Client: The target is EIIBCA-Bgl from Bacillota, possibly just one domain of it: MFDSLKKMFEKNAKTISLKAVEDGRTIPMDEVNDQTFAQELLGPGIAIVPSNGTVVSPINGTIATVMDTKHAVCIQGEDGLELIVHAGLDTVELNGKYYQTYKEIGDQVKAGDVLLEFDLEEITKAGYDVTTPIVITNLGDYKITKCLTGQQVKAGEEVIQLTKQ

The starting design is an 84-residue minibinder: SREMRRRAVRILRRIVIYYAAQKPEVRGPLLSLQREAENESISDLEALDTIRKILVILVLYFGVPKHELFKEFVKVAVEFQREQ

Backbone model:
Amino acid sequence: MFDSLKKMFEKNAKTISLKAVEDGRTIPMDEVNDQTFAQELLGPGIAIVPSNGTVVSPINGTIATVMDTKHAVCIQGEDGLELIVHAGLDTVELNGKYYQTYKEIGDQVKAGDVLLEFDLEEITKAGYDVTTPIVITNLGDYKITKCLTGQQVKAGEEVIQLTKQ
Amino acid sequence: SREMRRRAVRILRRIVIYYAAQKPEVRGPLLSLQREAENESISDLEALDTIRKILVILVLYFGVPKHELFKEFVKVAVEFQREQ
């Protein structure tokens, strides 16, 4: 009984977990080599320096946008968050070259579902930084209570925790 | 401060006009959001949110602007953001 009551009270302080979108190393947003991301003008979050080119959803939700240039996906989380997963820096300039997307606007996704793949080697050879910001463009009533930077992660591992209030 | 907000929005107008001219598919949304950001009746937090929406479009469709005017915008916008 007391465990059930405790769980009920913890659920009222609702917590959202955002998962790593790639295998790689997490870095704080302010280490991204792009001031628009680094200064959090687009919102707070975390970035991953990927070890491979498979990008998965960090949350359960609905695909709000898939760029025609295939380098970024916007997700409406089922909990009210709005996110951008932006694969690489200035990679819109590649105009979809080296990218393949697997989702469309309106698709339901779960954390861990593949969103896109990119050719890490070719993009790096072309002179682009493959660092992937995960930007929370609308926090609503949530605040970030955990941000796991400086770690080696696999896709699907928790990297951000947000708590409502 | 309302001064920092006005300065940020004024610089952003110049940037928006330049990029709106280049891609018709974002011209309407960029110009509409710019008008909203210029509306003195909205709160500073609403203006910051509108500026963020403009920047999302710029970054997604054009990448990060490299022009010195954008570097000036970033400095002013960061200061406005810190005030909130």
């Amino acid at each position: 009984m007391f465990d059930s009551l405790k769980k009920m009270f913890e659920k009222n302080a609702k917590t959202i977990s955002l998962k790593a979108v790639e295998d790689g190393r997490t870095i704080p947003m302010d280490e991204v080599n792009d001031q628009t991301f680094a200064q959090e003008l687009l919102g707070p979050g975390i970035a991953i320096v990927p070890s491979n080119g498979t990008v998965v959803s960090p949350i359960n939700g609905t695909i709000a946008t898939v760029m025609d240039t295939k380098h970024a996906v916007c997700i409406q989380g089922e909990d009210g968050l709005e996110l951008i997963v932006h694969a690489g820096l200035d990679t819109v300039e590649l105009n979809g070259k080296y990218y393949q997307t697997y989702k469309e606007i309106g698709d339901q996704v779960k954390a861990g579902d593949v969103l896109l793949e990119f050719d890490l080697e070719e993009i790096t050879k072309a002179g682009y930084d493959v660092t992937t910001p995960i930007v929370i463009t609308n926090l609503g009533d949530y605040k970030i209570t955990k941000c796991l930077t400086g770690q080696q992660v696999k896709a699907g591992e928790e990297v951000i925790q947000l708590t409502k209030q | 401060s309302r001064e920092m907000r006005r300065r940020a929005v004024r610089i952003l107008r110049r940037i928006v006009i330049y990029y709106a001219a280049q891609k018709p598919e974002v011209r309407g949304p960029l110009l509409s959001l710019q008008r909203e950001a210029e509306n003195e009746s909205i709160s500073d937090l609403e203006a910051l949110d509108t500026i963020r929406k403009i920047l999302v479009i710029l970054v997604l469709y054009f990448g990060v602007p490299k022009h010195e005017l954008f570097k000036e915008f970033v400095k002013v916008a960061v200061e406005f953001q810190r005030e909130q």

Where do they meet?

Consultant: The binder's helices 3 and 4 and the loop between them cover a hydrophobic target patch of Phe37, Leu41, Leu42, Met67 and Ile84, with polar Asp34, Thr36, Gln39, Asp90 and Glu93 nearby. All structures and binding outcomes here are computed, not measured.

Client: In helix 3, binder Leu60 rests against target Met67. What does L60Y do?

Consultant: Predicted affinity falls sharply. The tyrosine hydrogen-bonds to the target's Thr65–Met67 stretch and reaches Ala72, Cys74 and Ile84, but binder Val59 loses target Phe37 and binder Tyr61 loses target Met67. The bulky ring probably disturbs its neighbors' fit.

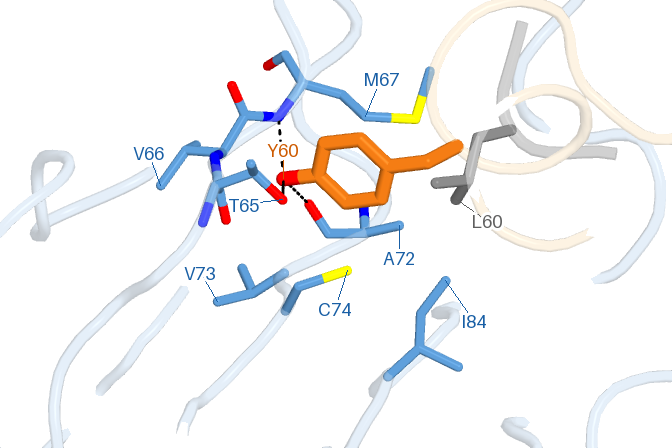
L60Y near target Thr65, Met67, Cys74 and Ile84, with the old side chain gray, the new one orange and target residues blue. Each close-up shows one of several predicted models, with close polar atoms joined by dashes; the discussion ignores those that don't recur across predictions.

Client: Binder Val56, on the same helix, touches target Ile84. What about V56D?

Consultant: It is expected to be a much weaker binder, and no reliable bound arrangement emerges. Burying a carboxylate against hydrophobic side chains is probably too costly.

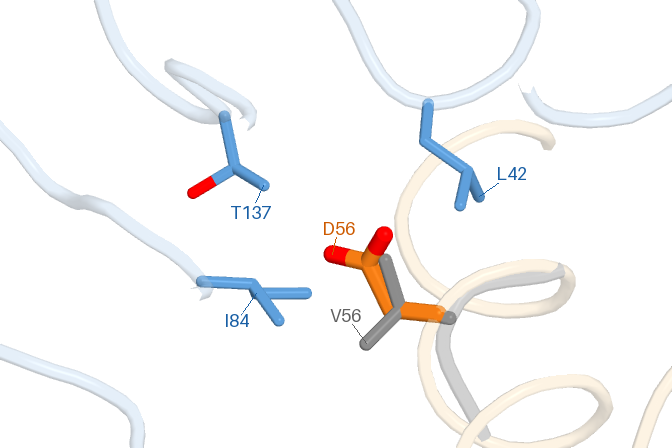
V56D with target Leu42, Ile84 and Thr137.

Client: Arg52, also in helix 3, hydrogen-bonds to the target's Leu41 backbone and lies against Leu42 and Gly43. How does R52V fare?

Consultant: Predicted binding is greatly reduced. Valine keeps only the Leu42 contact, and helix 4's contacts shift too. A short nonpolar side chain cannot donate that hydrogen bond, which likely matters.

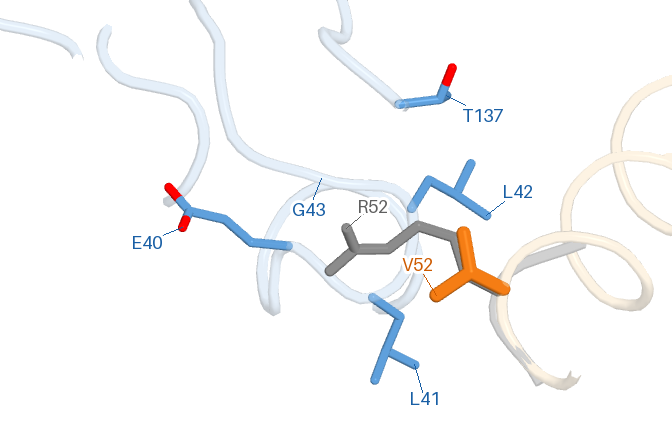
R52V beside target Leu41, Leu42 and Gly43.

Client: In helix 4, binder Val78 contacts target Gln39 and Leu41. What happens with V78S?

Consultant: Predicted binding is improved, and this becomes the current lead. Serine touches only Gln39. A small polar group may suit this edge of the site, though the contacts don't explain the gain.

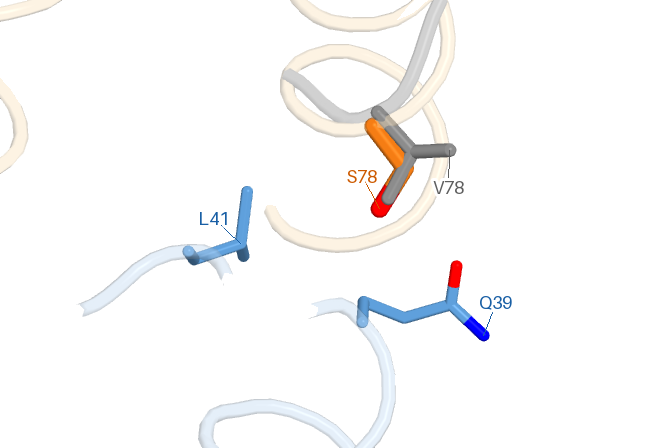
V78S next to target Gln39 and Leu41.

Client: Binder Leu55, in helix 3, leans on target Leu41. And L55K?

Consultant: It is predicted to impair binding severely, leaving the binder's placement uncertain. The charge probably lands on a surface that offers it no partner.

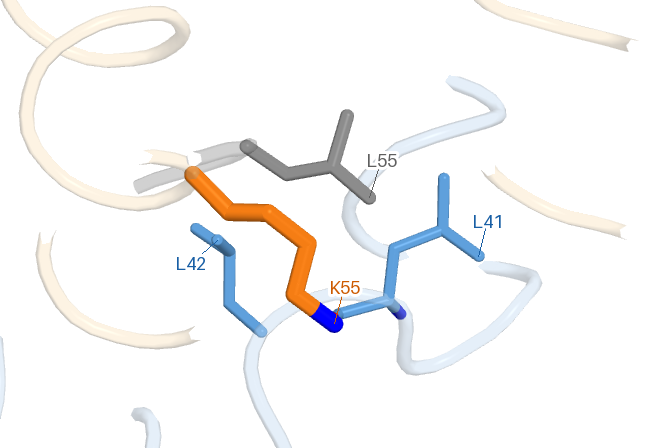
L55K with target Leu41 and Leu42.

Client: What about L60E, replacing the leucine against target Met67?

Consultant: Predicted affinity drops steeply. Glutamate hydrogen-bonds to target Thr65 and touches Cys74 instead, while binder Val56 and Val59 lose target Ile84 and Phe37. As with tyrosine, new polar contacts seem to come at the expense of hydrophobic packing.

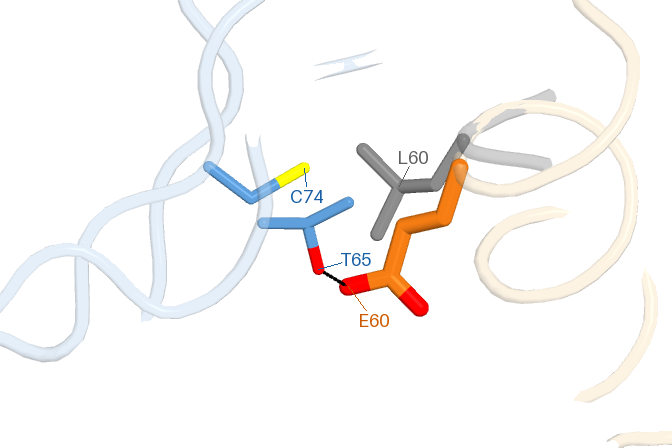
L60E near target Thr65 and Cys74, with the old binder laid onto the new pose.

Client: In the current lead, Arg52 bonds to the target's Leu41 backbone and touches Leu42 and Thr137. What does R52K give?

Consultant: Predicted binding is essentially unchanged, so arginine stays. Lysine keeps the Leu42 contact and hydrogen-bonds to the Thr137 backbone. Taken with valine, this suggests the position needs a long, positive donor that can reach target backbone.

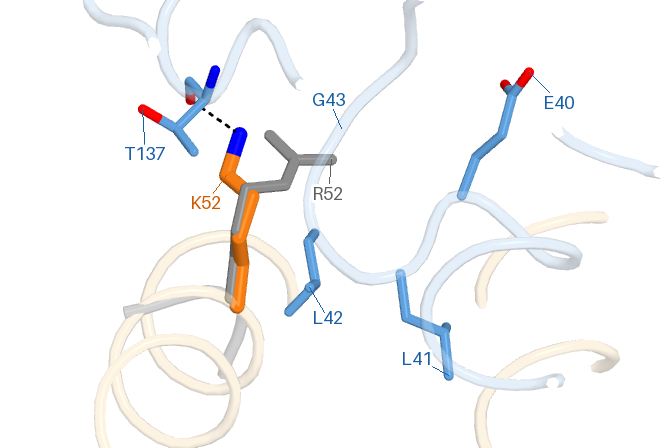
R52K among target Leu41, Leu42 and Thr137.

Client: Binder Val74, in helix 4, sits against target Leu41. How about V74L?

Consultant: Predicted affinity holds about level, and valine is retained. Leucine touches target Gln35 instead, and binder Lys66 gains a salt bridge to target Glu93. The new contacts may simply offset the lost one.

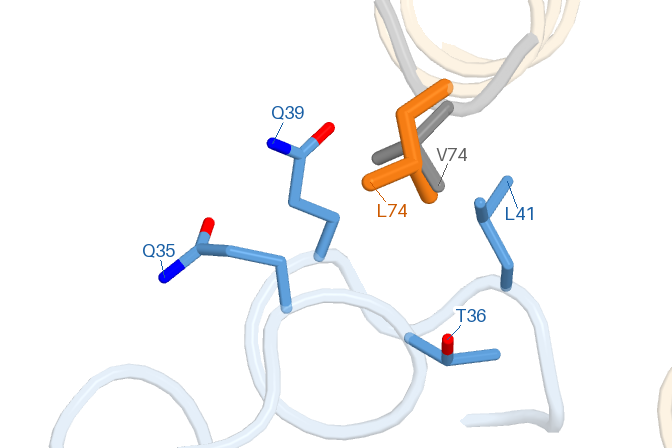
V74L with target Gln35, Thr36, Gln39 and Leu41.

Client: And L55H, replacing the leucine on target Leu41?

Consultant: That design is expected to be a far weaker binder. Histidine touches target Thr36, Leu41 and Leu42, but binder Val59 loses target Phe37 and binder Val64 loses its backbone hydrogen bond to target Asp90. Like lysine, it is probably too polar here, and its rigid ring may fit poorly.

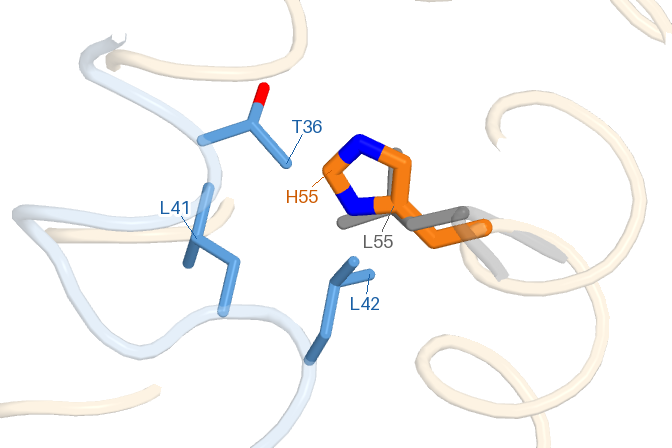
L55H against target Thr36, Leu41 and Leu42.

Client: Binder Phe70, in helix 4, only grazes target Thr36. What comes of F70Y?

Consultant: The mutation is predicted to improve binding and joins V78S in the current lead. Tyrosine hydrogen-bonds to Thr36. The added hydroxyl likely bridges the gap while the ring keeps its shape.

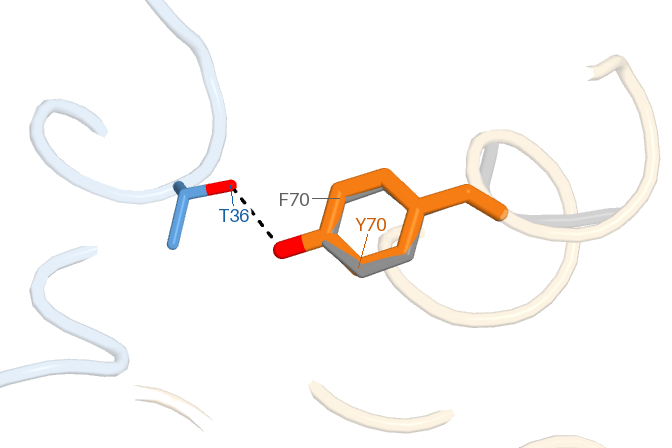
F70Y beside target Thr36.

Client: What does V74H do to the valine touching target Leu41?

Consultant: Predicted binding is heavily reduced. Histidine makes no consistent contact with the target. Since leucine is tolerated without touching Leu41, the position may need an aliphatic side chain more than that particular contact.

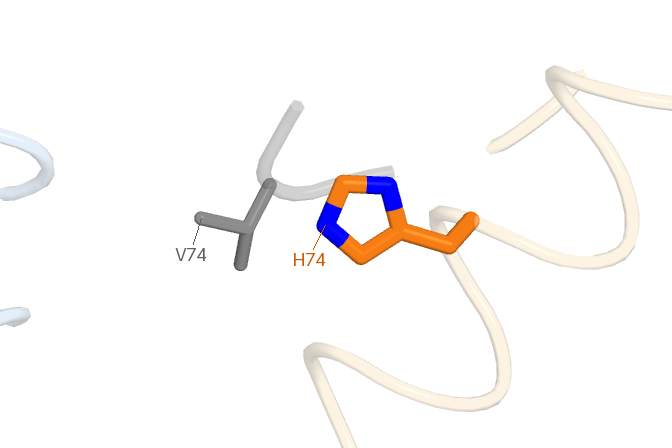
V74H, with the old binder laid onto the new pose and no target residue close enough to draw.

Client: In the loop, binder Val64 touches target Asp34, and its backbone bonds to target Asp90. What about V64T?

Consultant: Predicted affinity rises, so the current lead takes this mutation too. Threonine keeps both interactions and adds a hydrogen bond to Asp34. It is nearly valine's shape, and a hydroxyl probably suits the carboxylate better than a methyl does.

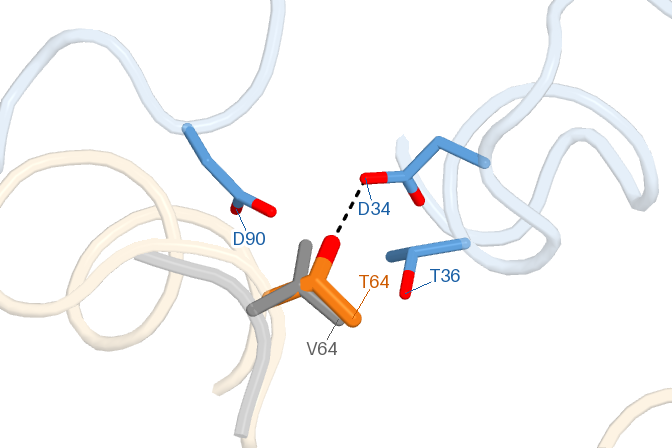
V64T with target Asp34, Thr36 and Asp90.

Client: Binder Lys66, in the same loop, now forms a salt bridge with target Glu93. How does K66R compare?

Consultant: Predicted binding is much the same, and lysine remains. Arginine keeps the bridge, while binder Arg52 loses its bond to the target's Leu41 backbone. Either positive side chain seems adequate here.

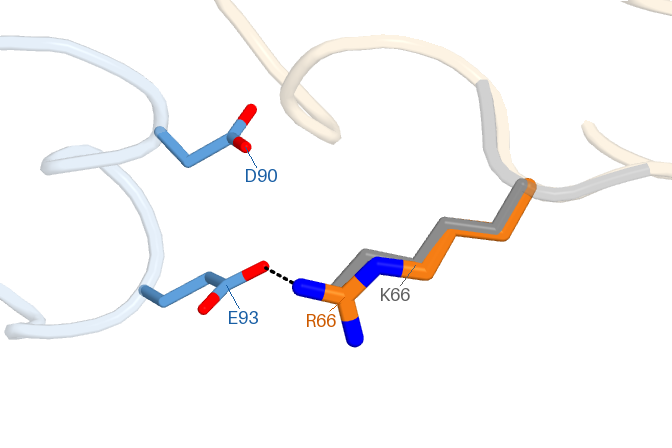
K66R near target Asp90 and Glu93.

Client: Binder Ala77, in helix 4, just brushes target Leu41. And A77M?

Consultant: Predicted affinity shows no clear change, so it isn't carried forward. Methionine settles against Leu41 and the binder gains contacts with target Thr36, but binder Lys66 loses its salt bridge. The gains and loss may cancel.

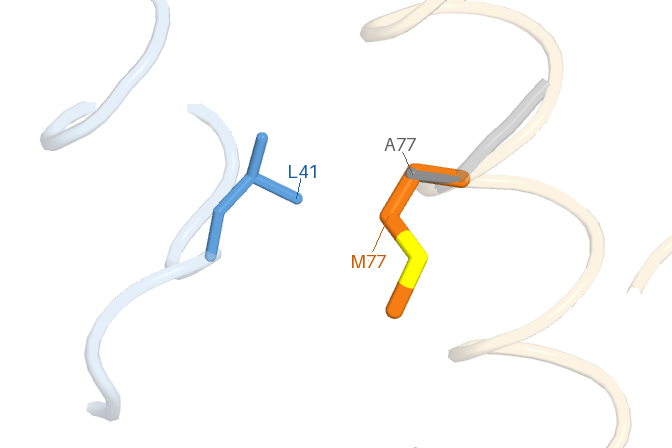
A77M next to target Leu41.

Client: Gly63, in the binder's loop, makes only slight contact with target Asp90 and Val92. What does G63F do?

Consultant: It is predicted to impair binding badly. The ring presses against target Asp90 and Glu93, and the Lys66 salt bridge disappears. A77M loses that bridge harmlessly, so likelier causes are a hydrophobic ring beside acids or a loop that needs glycine's flexibility.

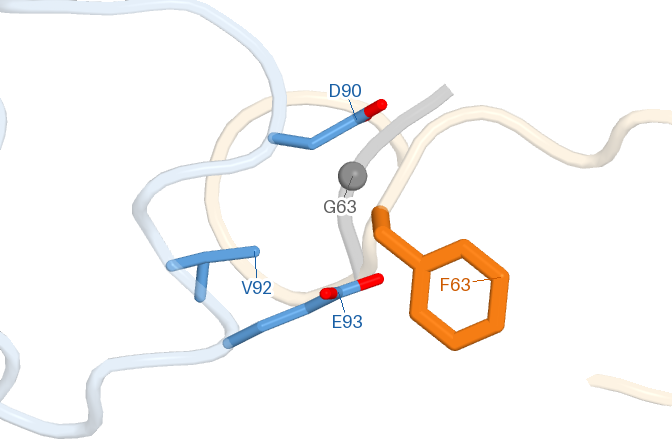
G63F with target Asp90, Val92 and Glu93.

Client: Which design is best overall?

Consultant: The one carrying V64T+F70Y+V78S: SREMRRRAVRILRRIVIYYAAQKPEVRGPLLSLQREAENESISDLEALDTIRKILVILVLYFGTPKHELYKEFVKVASEFQREQ

It is expected to be a much stronger binder than the start, and its interface is predicted with confidence.

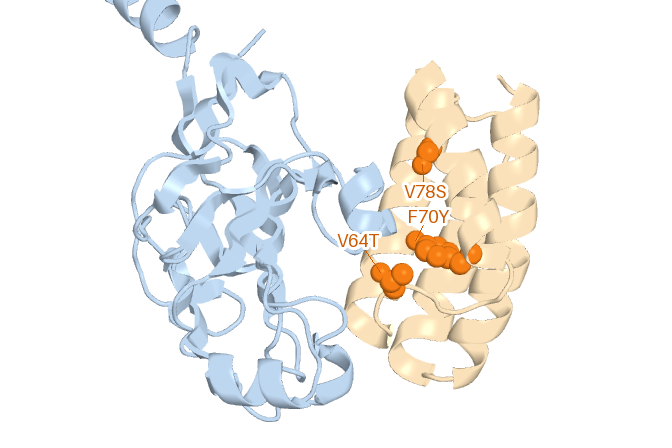
The final complex, with the target pale blue, the binder pale orange and side chains that differ from the start as orange spheres.

Client: So what does this target want from a binder?

Consultant: The predictions favor an aliphatic core: binder Leu55 and Val74 on target Leu41, Val56 on Ile84, Leu60 on Met67, and Val59 on Phe37 and Leu42. Val59 is never mutated, but several poor variants lose its Phe37 contact. Binder position 52 needs a long donor, arginine or lysine, to reach target backbone.

Around that core, they favor hydroxyls on similar-sized or smaller side chains: binder Thr64 bonding to target Asp34, Tyr70 bonding to target Thr36, and serine at 78, for less clear reasons. Either lysine or arginine suits binder position 66 opposite target Glu93. Avoid charges and polar rings in the core, and bulk at binder Gly63, even when they add contacts.